Biochemist: The target is a TauD/TfdA-like domain-containing protein from a Gammaproteobacteria bacterium.

Target sequence: MTWHPTPPWITMLHARTIPLSGGDTAYANQHLAYESLDRASRDKRRMFRRNLATQEELTGLRAFHVGKGFGEHVPDSVHPVVRTHDETGRKALFINPEFTSHIVDVTERDSERLLWPLWLHAITEEFTYRHHWATGDLVIWDNRSVMHTAILDYDEPRSMSRIVIQGNVPV

Starting minibinder: MLRLVIIDDDGSVKIYDIRNVRELERRLREFLEERFRRYGSPSGARFAKALVLRDGEEYTFYFDLRSS

Folding the sequences together gives this model.
Amino acid sequence: MTWHPTPPWITMLHARTIPLSGGDTAYANQHLAYESLDRASRDKRRMFRRNLATQEELTGLRAFHVGKGFGEHVPDSVHPVVRTHDETGRKALFINPEFTSHIVDVTERDSERLLWPLWLHAITEEFTYRHHWATGDLVIWDNRSVMHTAILDYDEPRSMSRIVIQGNVPV
Amino acid sequence: MLRLVIIDDDGSVKIYDIRNVRELERRLREFLEERFRRYGSPSGARFAKALVLRDGEEYTFYFDLRSS
Repeated sequence: MTWHPTPPWITMLHARTIPLSGGDTAYANQHLAYESLDRASRDKRRMFRRNLATQEELTGLRAFHVGKGFGEHVPDSVHPVVRTHDETGRKALFINPEFTSHIVDVTERDSERLLWPLWLHAITEEFTYRHHWATGDLVIWDNRSVMHTAILDYDEPRSMSRIVIQGNVPV
Repeated sequence: MLRLVIIDDDGSVKIYDIRNVRELERRLREFLEERFRRYGSPSGARFAKALVLRDGEEYTFYFDLRSS
């Protein structure tokens, strides 16, 4: 959905065809991920936290998001690394391993050093709900607050309907 | 029978067993109306435009956010 010029407020997925095993979706709360950055960066027990940016270090940074290359409706875009929710005023990490290629206006090395720990942090189990699908399930979330990712551990058919509610342009 | 899963901004997850379409509509409307009361709508939107993306096709319909 980062490909859309006006990312949706609310997104729903409806399970039409679900494999017998696998195919879960992880939903990671990006407000909690952002709000915990300074605490997590002080916890040196995990390798990636030794290089984890603080909230201040991310302020003003922007990232390049690659549109899906096979869709004419999916342009590349640049967005803040930290997004402010236009309804609540809460801040969230706005990065995604599938679409975020690099932080702009820094070296490639510095971009990798910043993004890699952020990705691992953003998906930690502390902020994550893992949904095990059954046919007919409907899951609803705020796309401005939650990053979702399909777990690709299945080889049977999987079919979903996606319902999006149009929202404001991310600030 | 459907399961409706609502993932809220505070990290909470609510799961409902839904028996019919009317119950589904009620839960969805309650969720959307609660968000409107809690946060307001900075865009001033009276209703939401829903896009259904299915197998390369796109379908559009509207919810009236201030209607019961």

Structural biologist: All the structures here, and the binding outcomes drawn from them, are computed rather than measured.

Biochemist: What does G11V do in the binder's second strand?

Structural biologist: It is predicted to weaken binding sharply. Gly11 only grazes target Asn29 and Leu32, yet with valine the binder has no reliable placement. Glycine may allow a backbone shape or close approach that a branched side chain cannot.

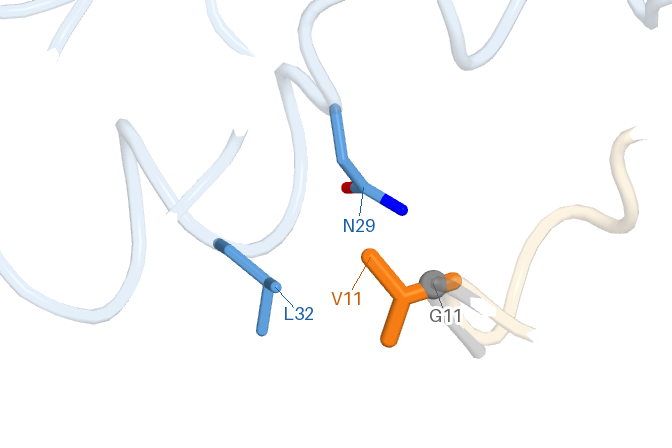
G11V beside target Asn29 and Leu32, with the old side chain gray, the new one orange and target residues blue. Here and below, any dashes link polar atoms that lie close in one sampled model; a bond that most other predictions lack is treated as absent in the text.

Biochemist: And I7F, in the first strand?

Structural biologist: Predicted affinity falls steeply. Binder Ile7 rests against target Tyr27, Tyr129 and Val139 and pairs its backbone with Ile140. No convincing complex emerges with phenylalanine, whose ring may be too bulky for that space.

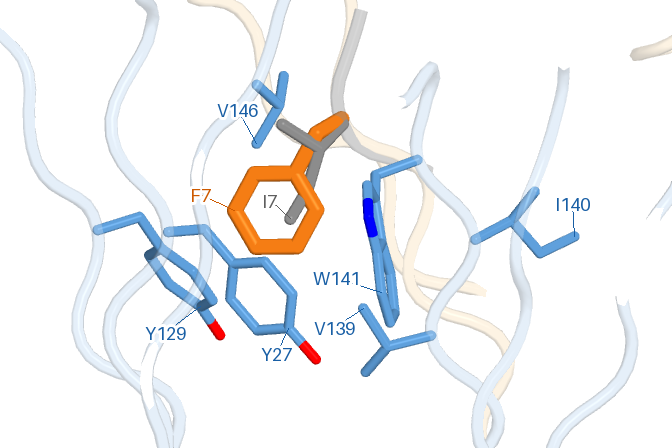
I7F among target Tyr27, Tyr129, Val139 and Ile140.

Biochemist: What about I7F/F61E?

Structural biologist: It scores far below the starting design, again without a dependable pose. Binder Phe61, in the fourth strand, has no lasting target contact, and I7F alone is enough to produce such a loss.

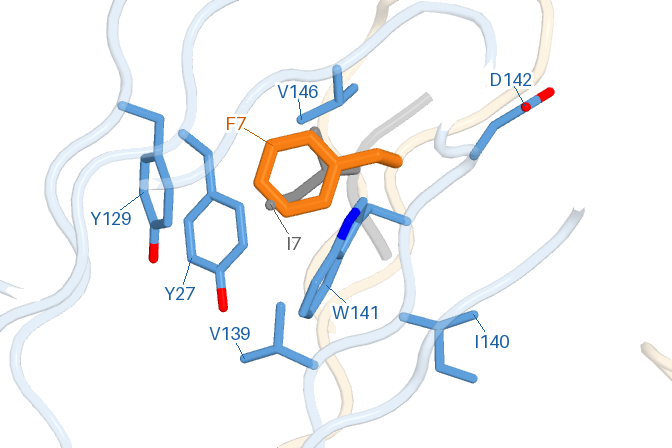
I7F with target Tyr27, Tyr129, Val139 and Asp142.

Biochemist: How does I7F/D9K fare?

Structural biologist: The modelled interaction gets much weaker, and the docking becomes uncertain. The backbone of binder Asp9, in a loop, hydrogen-bonds to target Asn29 and Arg90. Lysine could in principle relieve its repulsion with target Asp142, but it does not rescue I7F.

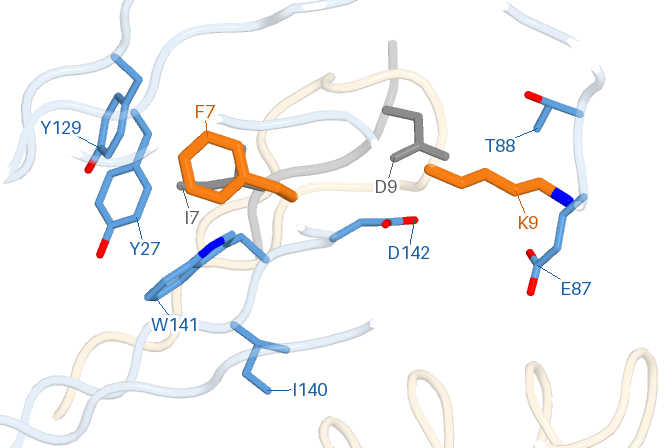
I7F/D9K near target Tyr27, Glu87, Tyr129 and Asp142.

Biochemist: What happens with R35D, in the first helix?

Structural biologist: It is expected to hurt badly. Binder Arg35 lies against target Ile10 and forms salt bridges with Glu87 and Asp142, despite nearby Arg144. Aspartate would face those acids with a like charge, which may explain why no trustworthy pose remains.

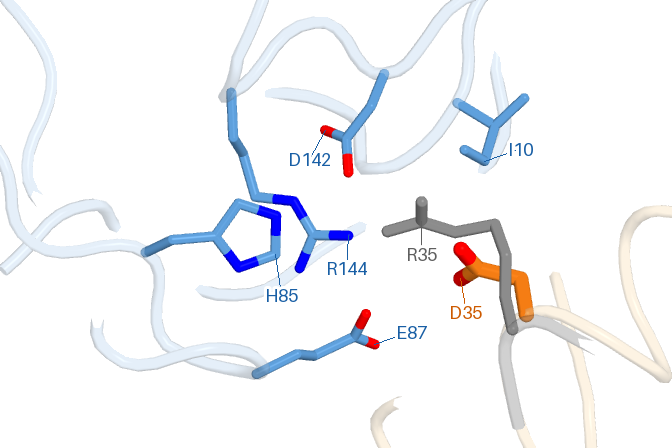
R35D overlaid on the earlier pose, with target Ile10, Glu87, Asp142 and Arg144.

Biochemist: And the loop substitution D10R?

Structural biologist: Predicted affinity drops a long way. Binder Asp10 just brushes target Asn29 and Arg90, and the arginine variant cannot be placed with confidence. Repulsion from Arg90 is plausible, though such light contacts leave the cause open.

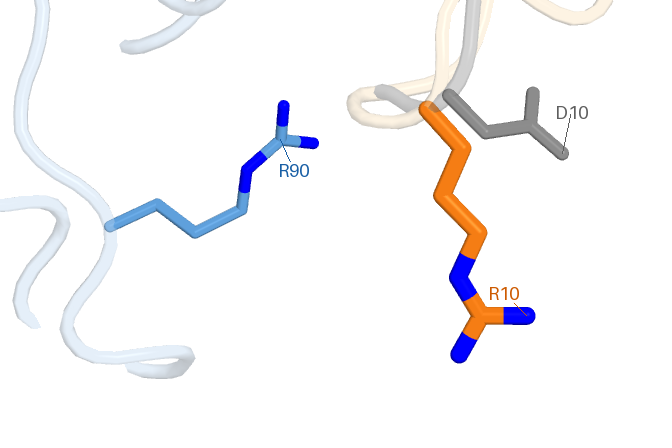
D10R beside target Arg90.

Biochemist: What does L28V/L53D give?

Structural biologist: It scores below the starting design, which is still the current lead. In the binder's helix, Leu28 touches target Leu138, whereas Val28 meets Met12 and Ile140. In the third strand, Leu53 has packing and a backbone hydrogen bond with target Arg162, while Asp53 merely skims Ser161. Losing that strand contact may matter, but neither substitution is seen alone.

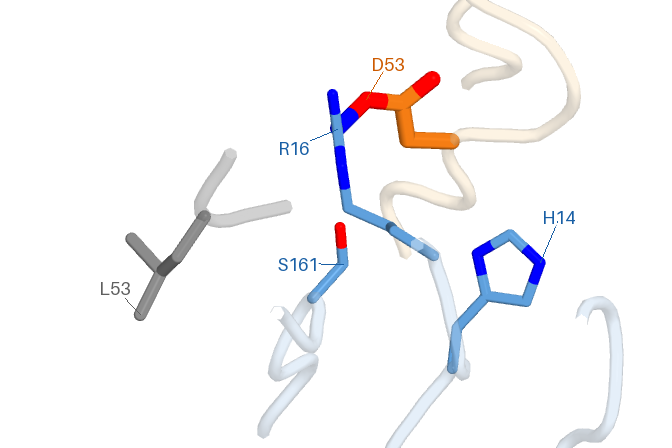
L53D with target His14, Arg16 and Ser161, the old binder overlaid on the new pose.

Biochemist: What about A50P, in the third strand?

Structural biologist: It is predicted to strengthen binding and becomes the current lead. Ala50 has only glancing contact with target Ile163, Val164 and Ile165. With proline the binder shifts, and the Pro50 backbone accepts a hydrogen bond from target Arg16.

Binder Lys49 and Leu51 lose their backbone pairing with target Gln166 and Val164. In exchange, binder Phe47 settles on target Met12 and Ile163, and Lys49 also reaches Ile163. Proline restricts the backbone and lacks an amide hydrogen, so it may steer the strand into this arrangement.

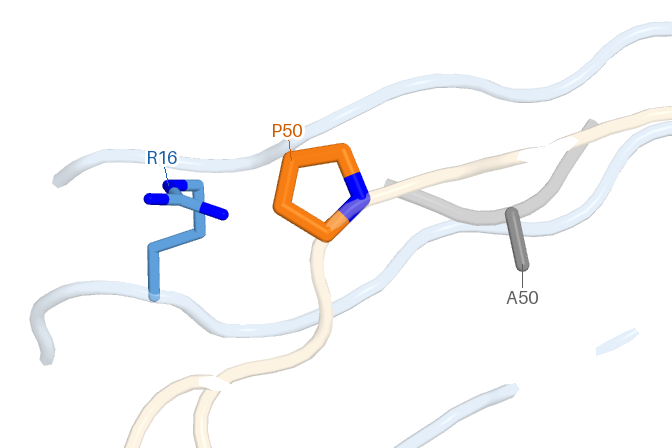
A50P with target Arg16, the old binder overlaid on the new pose.

Biochemist: With Pro50 kept, what does V52A do?

Structural biologist: The modelled interaction gets weaker. Binder Val52 makes a backbone hydrogen bond to target His14 and leans on Arg16, while alanine holds no steady contact. The pose moves again, and the new packing by binder Phe47 and Lys49 disappears. Valine favors extended backbones and probably helps seat this strand.

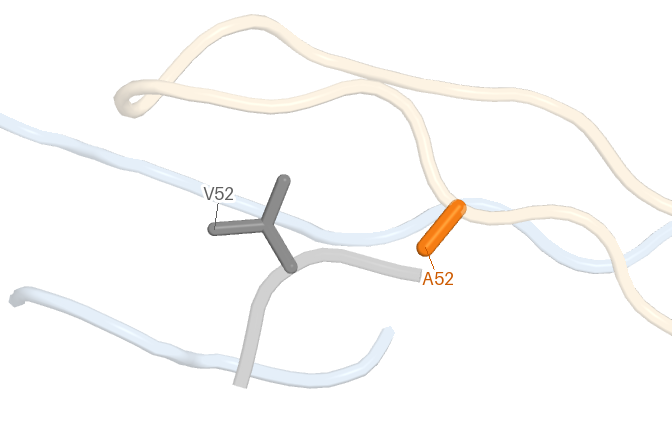
V52A, with the old binder overlaid on the new pose.

Biochemist: How about L32I, in the helix?

Structural biologist: Predicted affinity falls. Binder Leu32 sits against target Ile165, which isoleucine hardly reaches. The hydrogen bond from binder Pro50 and the salt bridge from binder Glu58, both to target Arg16, also vanish. The two side chains are the same size, so the position of the branch seems to matter.

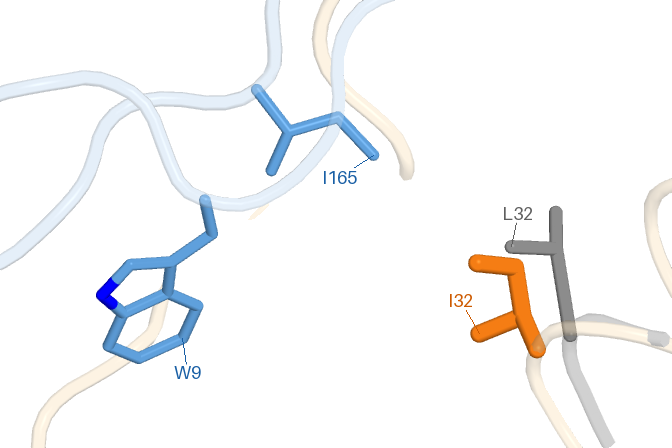
L32I beside target Trp9 and Ile165.

Biochemist: And F36L, one turn along?

Structural biologist: That is expected to hurt. Binder Phe36 lies against target Trp9, and leucine keeps only a trace of that contact. Binder Leu51 and Leu65 pick up target Ile163 and Ile165, respectively, but apparently do not make up for the broad aromatic surface.

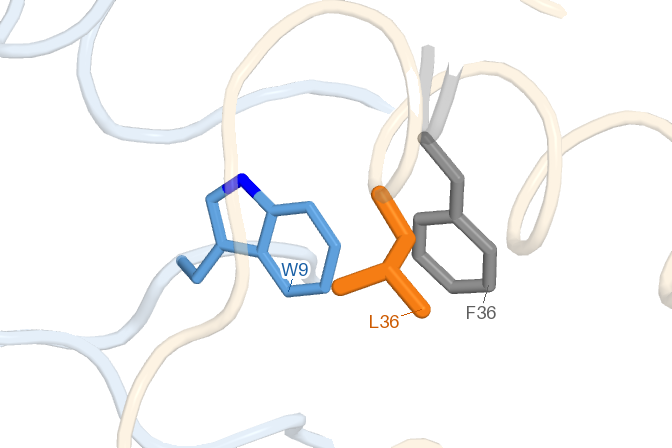
F36L beside target Trp9.

Biochemist: What comes of L24F/L51A?

Structural biologist: It scores far below the current lead, with no well-defined complex. Binder Leu24, in the helix, grazes target Leu138, while binder Leu51 rests on His14. Added bulk at 24 or lost packing at 51 could each be responsible.

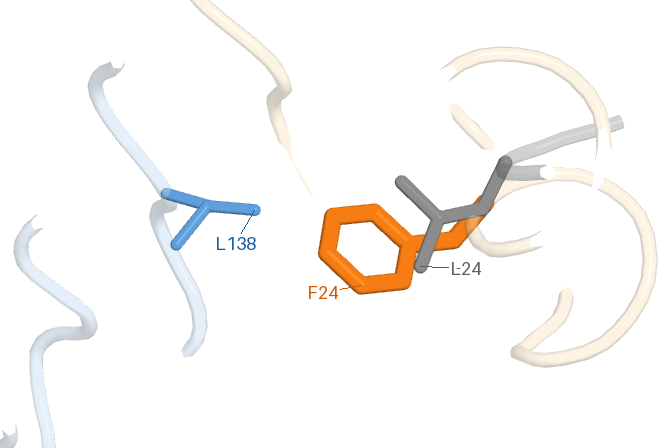
L24F beside target Leu138.

Biochemist: And I15L/L51P?

Structural biologist: The pair is predicted to weaken binding greatly and leaves the pose unresolved. Binder Ile15, in the second strand, scarcely meets target Tyr129. Proline at 51 removes the leucine that contacts target His14 and may distort the strand, although its share of the loss is unknown.

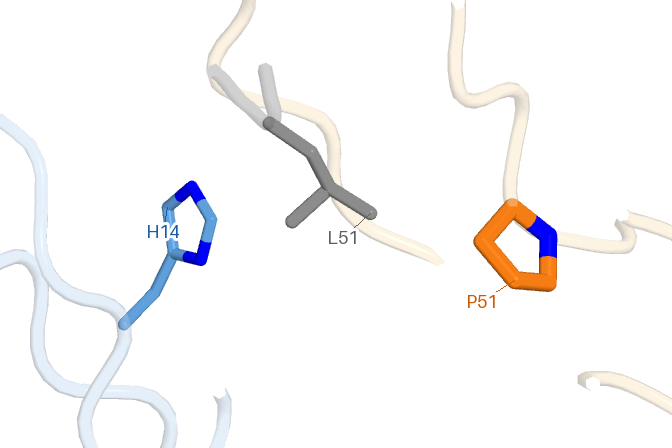
L51P overlaid on the earlier pose, with target His14.

Biochemist: What about R3E/L51E?

Structural biologist: Predicted affinity plunges, and no reliable pose survives. Binder Arg3, in the first strand, forms a salt bridge with target Asp137 and hydrogen-bonds to the backbones of His132 and Leu138. Glutamate would probably repel Asp137. However, binder Leu51 and its contact with target His14 are affected too. All three variants replacing that leucine fare very poorly, but each carries another substitution.

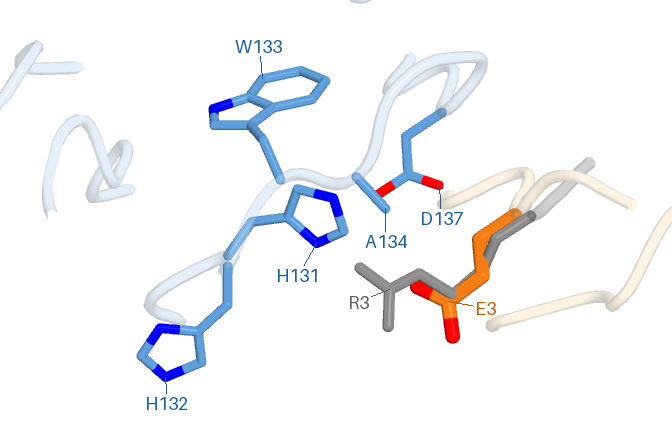
R3E near target His132, Trp133 and Asp137.

Biochemist: How does R35Q compare with the current lead?

Structural biologist: It scores below it. Glutamine preserves the packing on target Ile10 and removes a like charge near Arg144, but gives up the salt bridge to Asp142. Together with the larger loss for aspartate in the starting design, this suggests that positive charge is useful here.

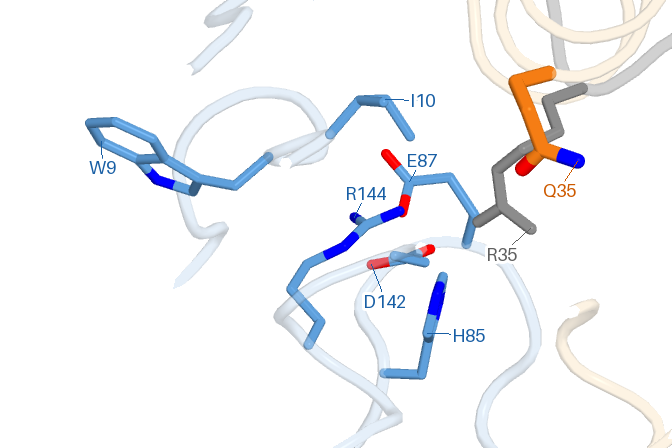
R35Q with target Ile10, Asp142 and Arg144.

Biochemist: What does S41L/K49M do?

Structural biologist: The modelled interaction gets stronger, and both substitutions join the current lead. In a binder loop, Ser41 has no stable target contact, and Leu41 only brushes Asn168. In the third strand, Lys49 touches target Ile163, whereas Met49 reaches Met12, Leu138 and Ile163. Binder Leu28, Phe31 and Leu32 also gain packing on target Met12, Trp141 and Ile10, respectively. A flexible, uncharged methionine plausibly suits this hydrophobic patch, but the gain belongs to the pair.

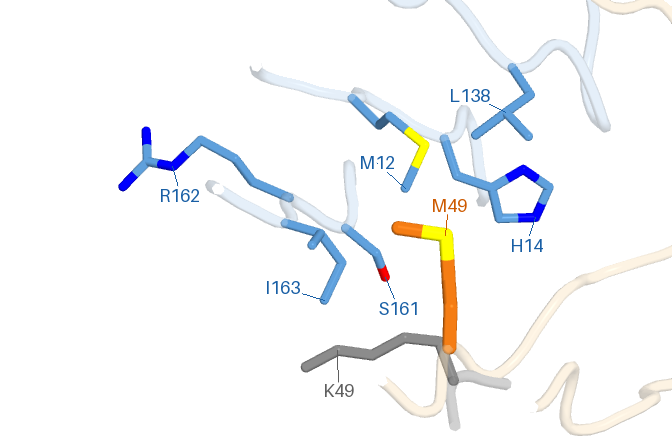
K49M among target Met12, Leu138 and Ile163.

Biochemist: Which design comes out best overall?

Structural biologist: The one carrying S41L/K49M/A50P, which scores far above the start and has a confidently predicted interface.

Its sequence: MLRLVIIDDDGSVKIYDIRNVRELERRLREFLEERFRRYGLPSGARFAMPLVLRDGEEYTFYFDLRSS

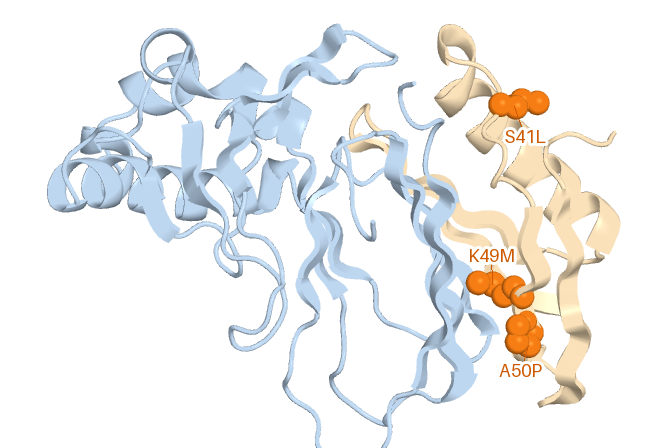
The whole final complex, with the target pale blue, the binder pale orange and the S41L/K49M/A50P side chains as orange spheres.

Biochemist: So what does this target want from a binder?

Structural biologist: The predictions favor a first strand that pairs with the backbone of target Leu138 and Ile140, with binder Val5 and Ile7 against target Tyr129 and Val139. Along the binder's helix, they favor leucine at 32 and an aromatic ring at 36 over target Ile10 and Ile165, plus arginine at 35 facing Asp142. Binder Arg3 similarly complements target Asp137, though its contribution is not isolated.

In the third strand, they favor Pro50 and Val52, probably with Leu51, beside target His14 and Arg16. Binder Phe47 and Met49, the latter introduced with Leu41, cover the hydrophobic patch around target Met12 and Ile163. The changes to avoid in the binder, on these predictions, are phenylalanine at 7, arginine at 10, valine at 11, isoleucine at 32, loss of the positive charge at 35, and smaller side chains at 36 or 52.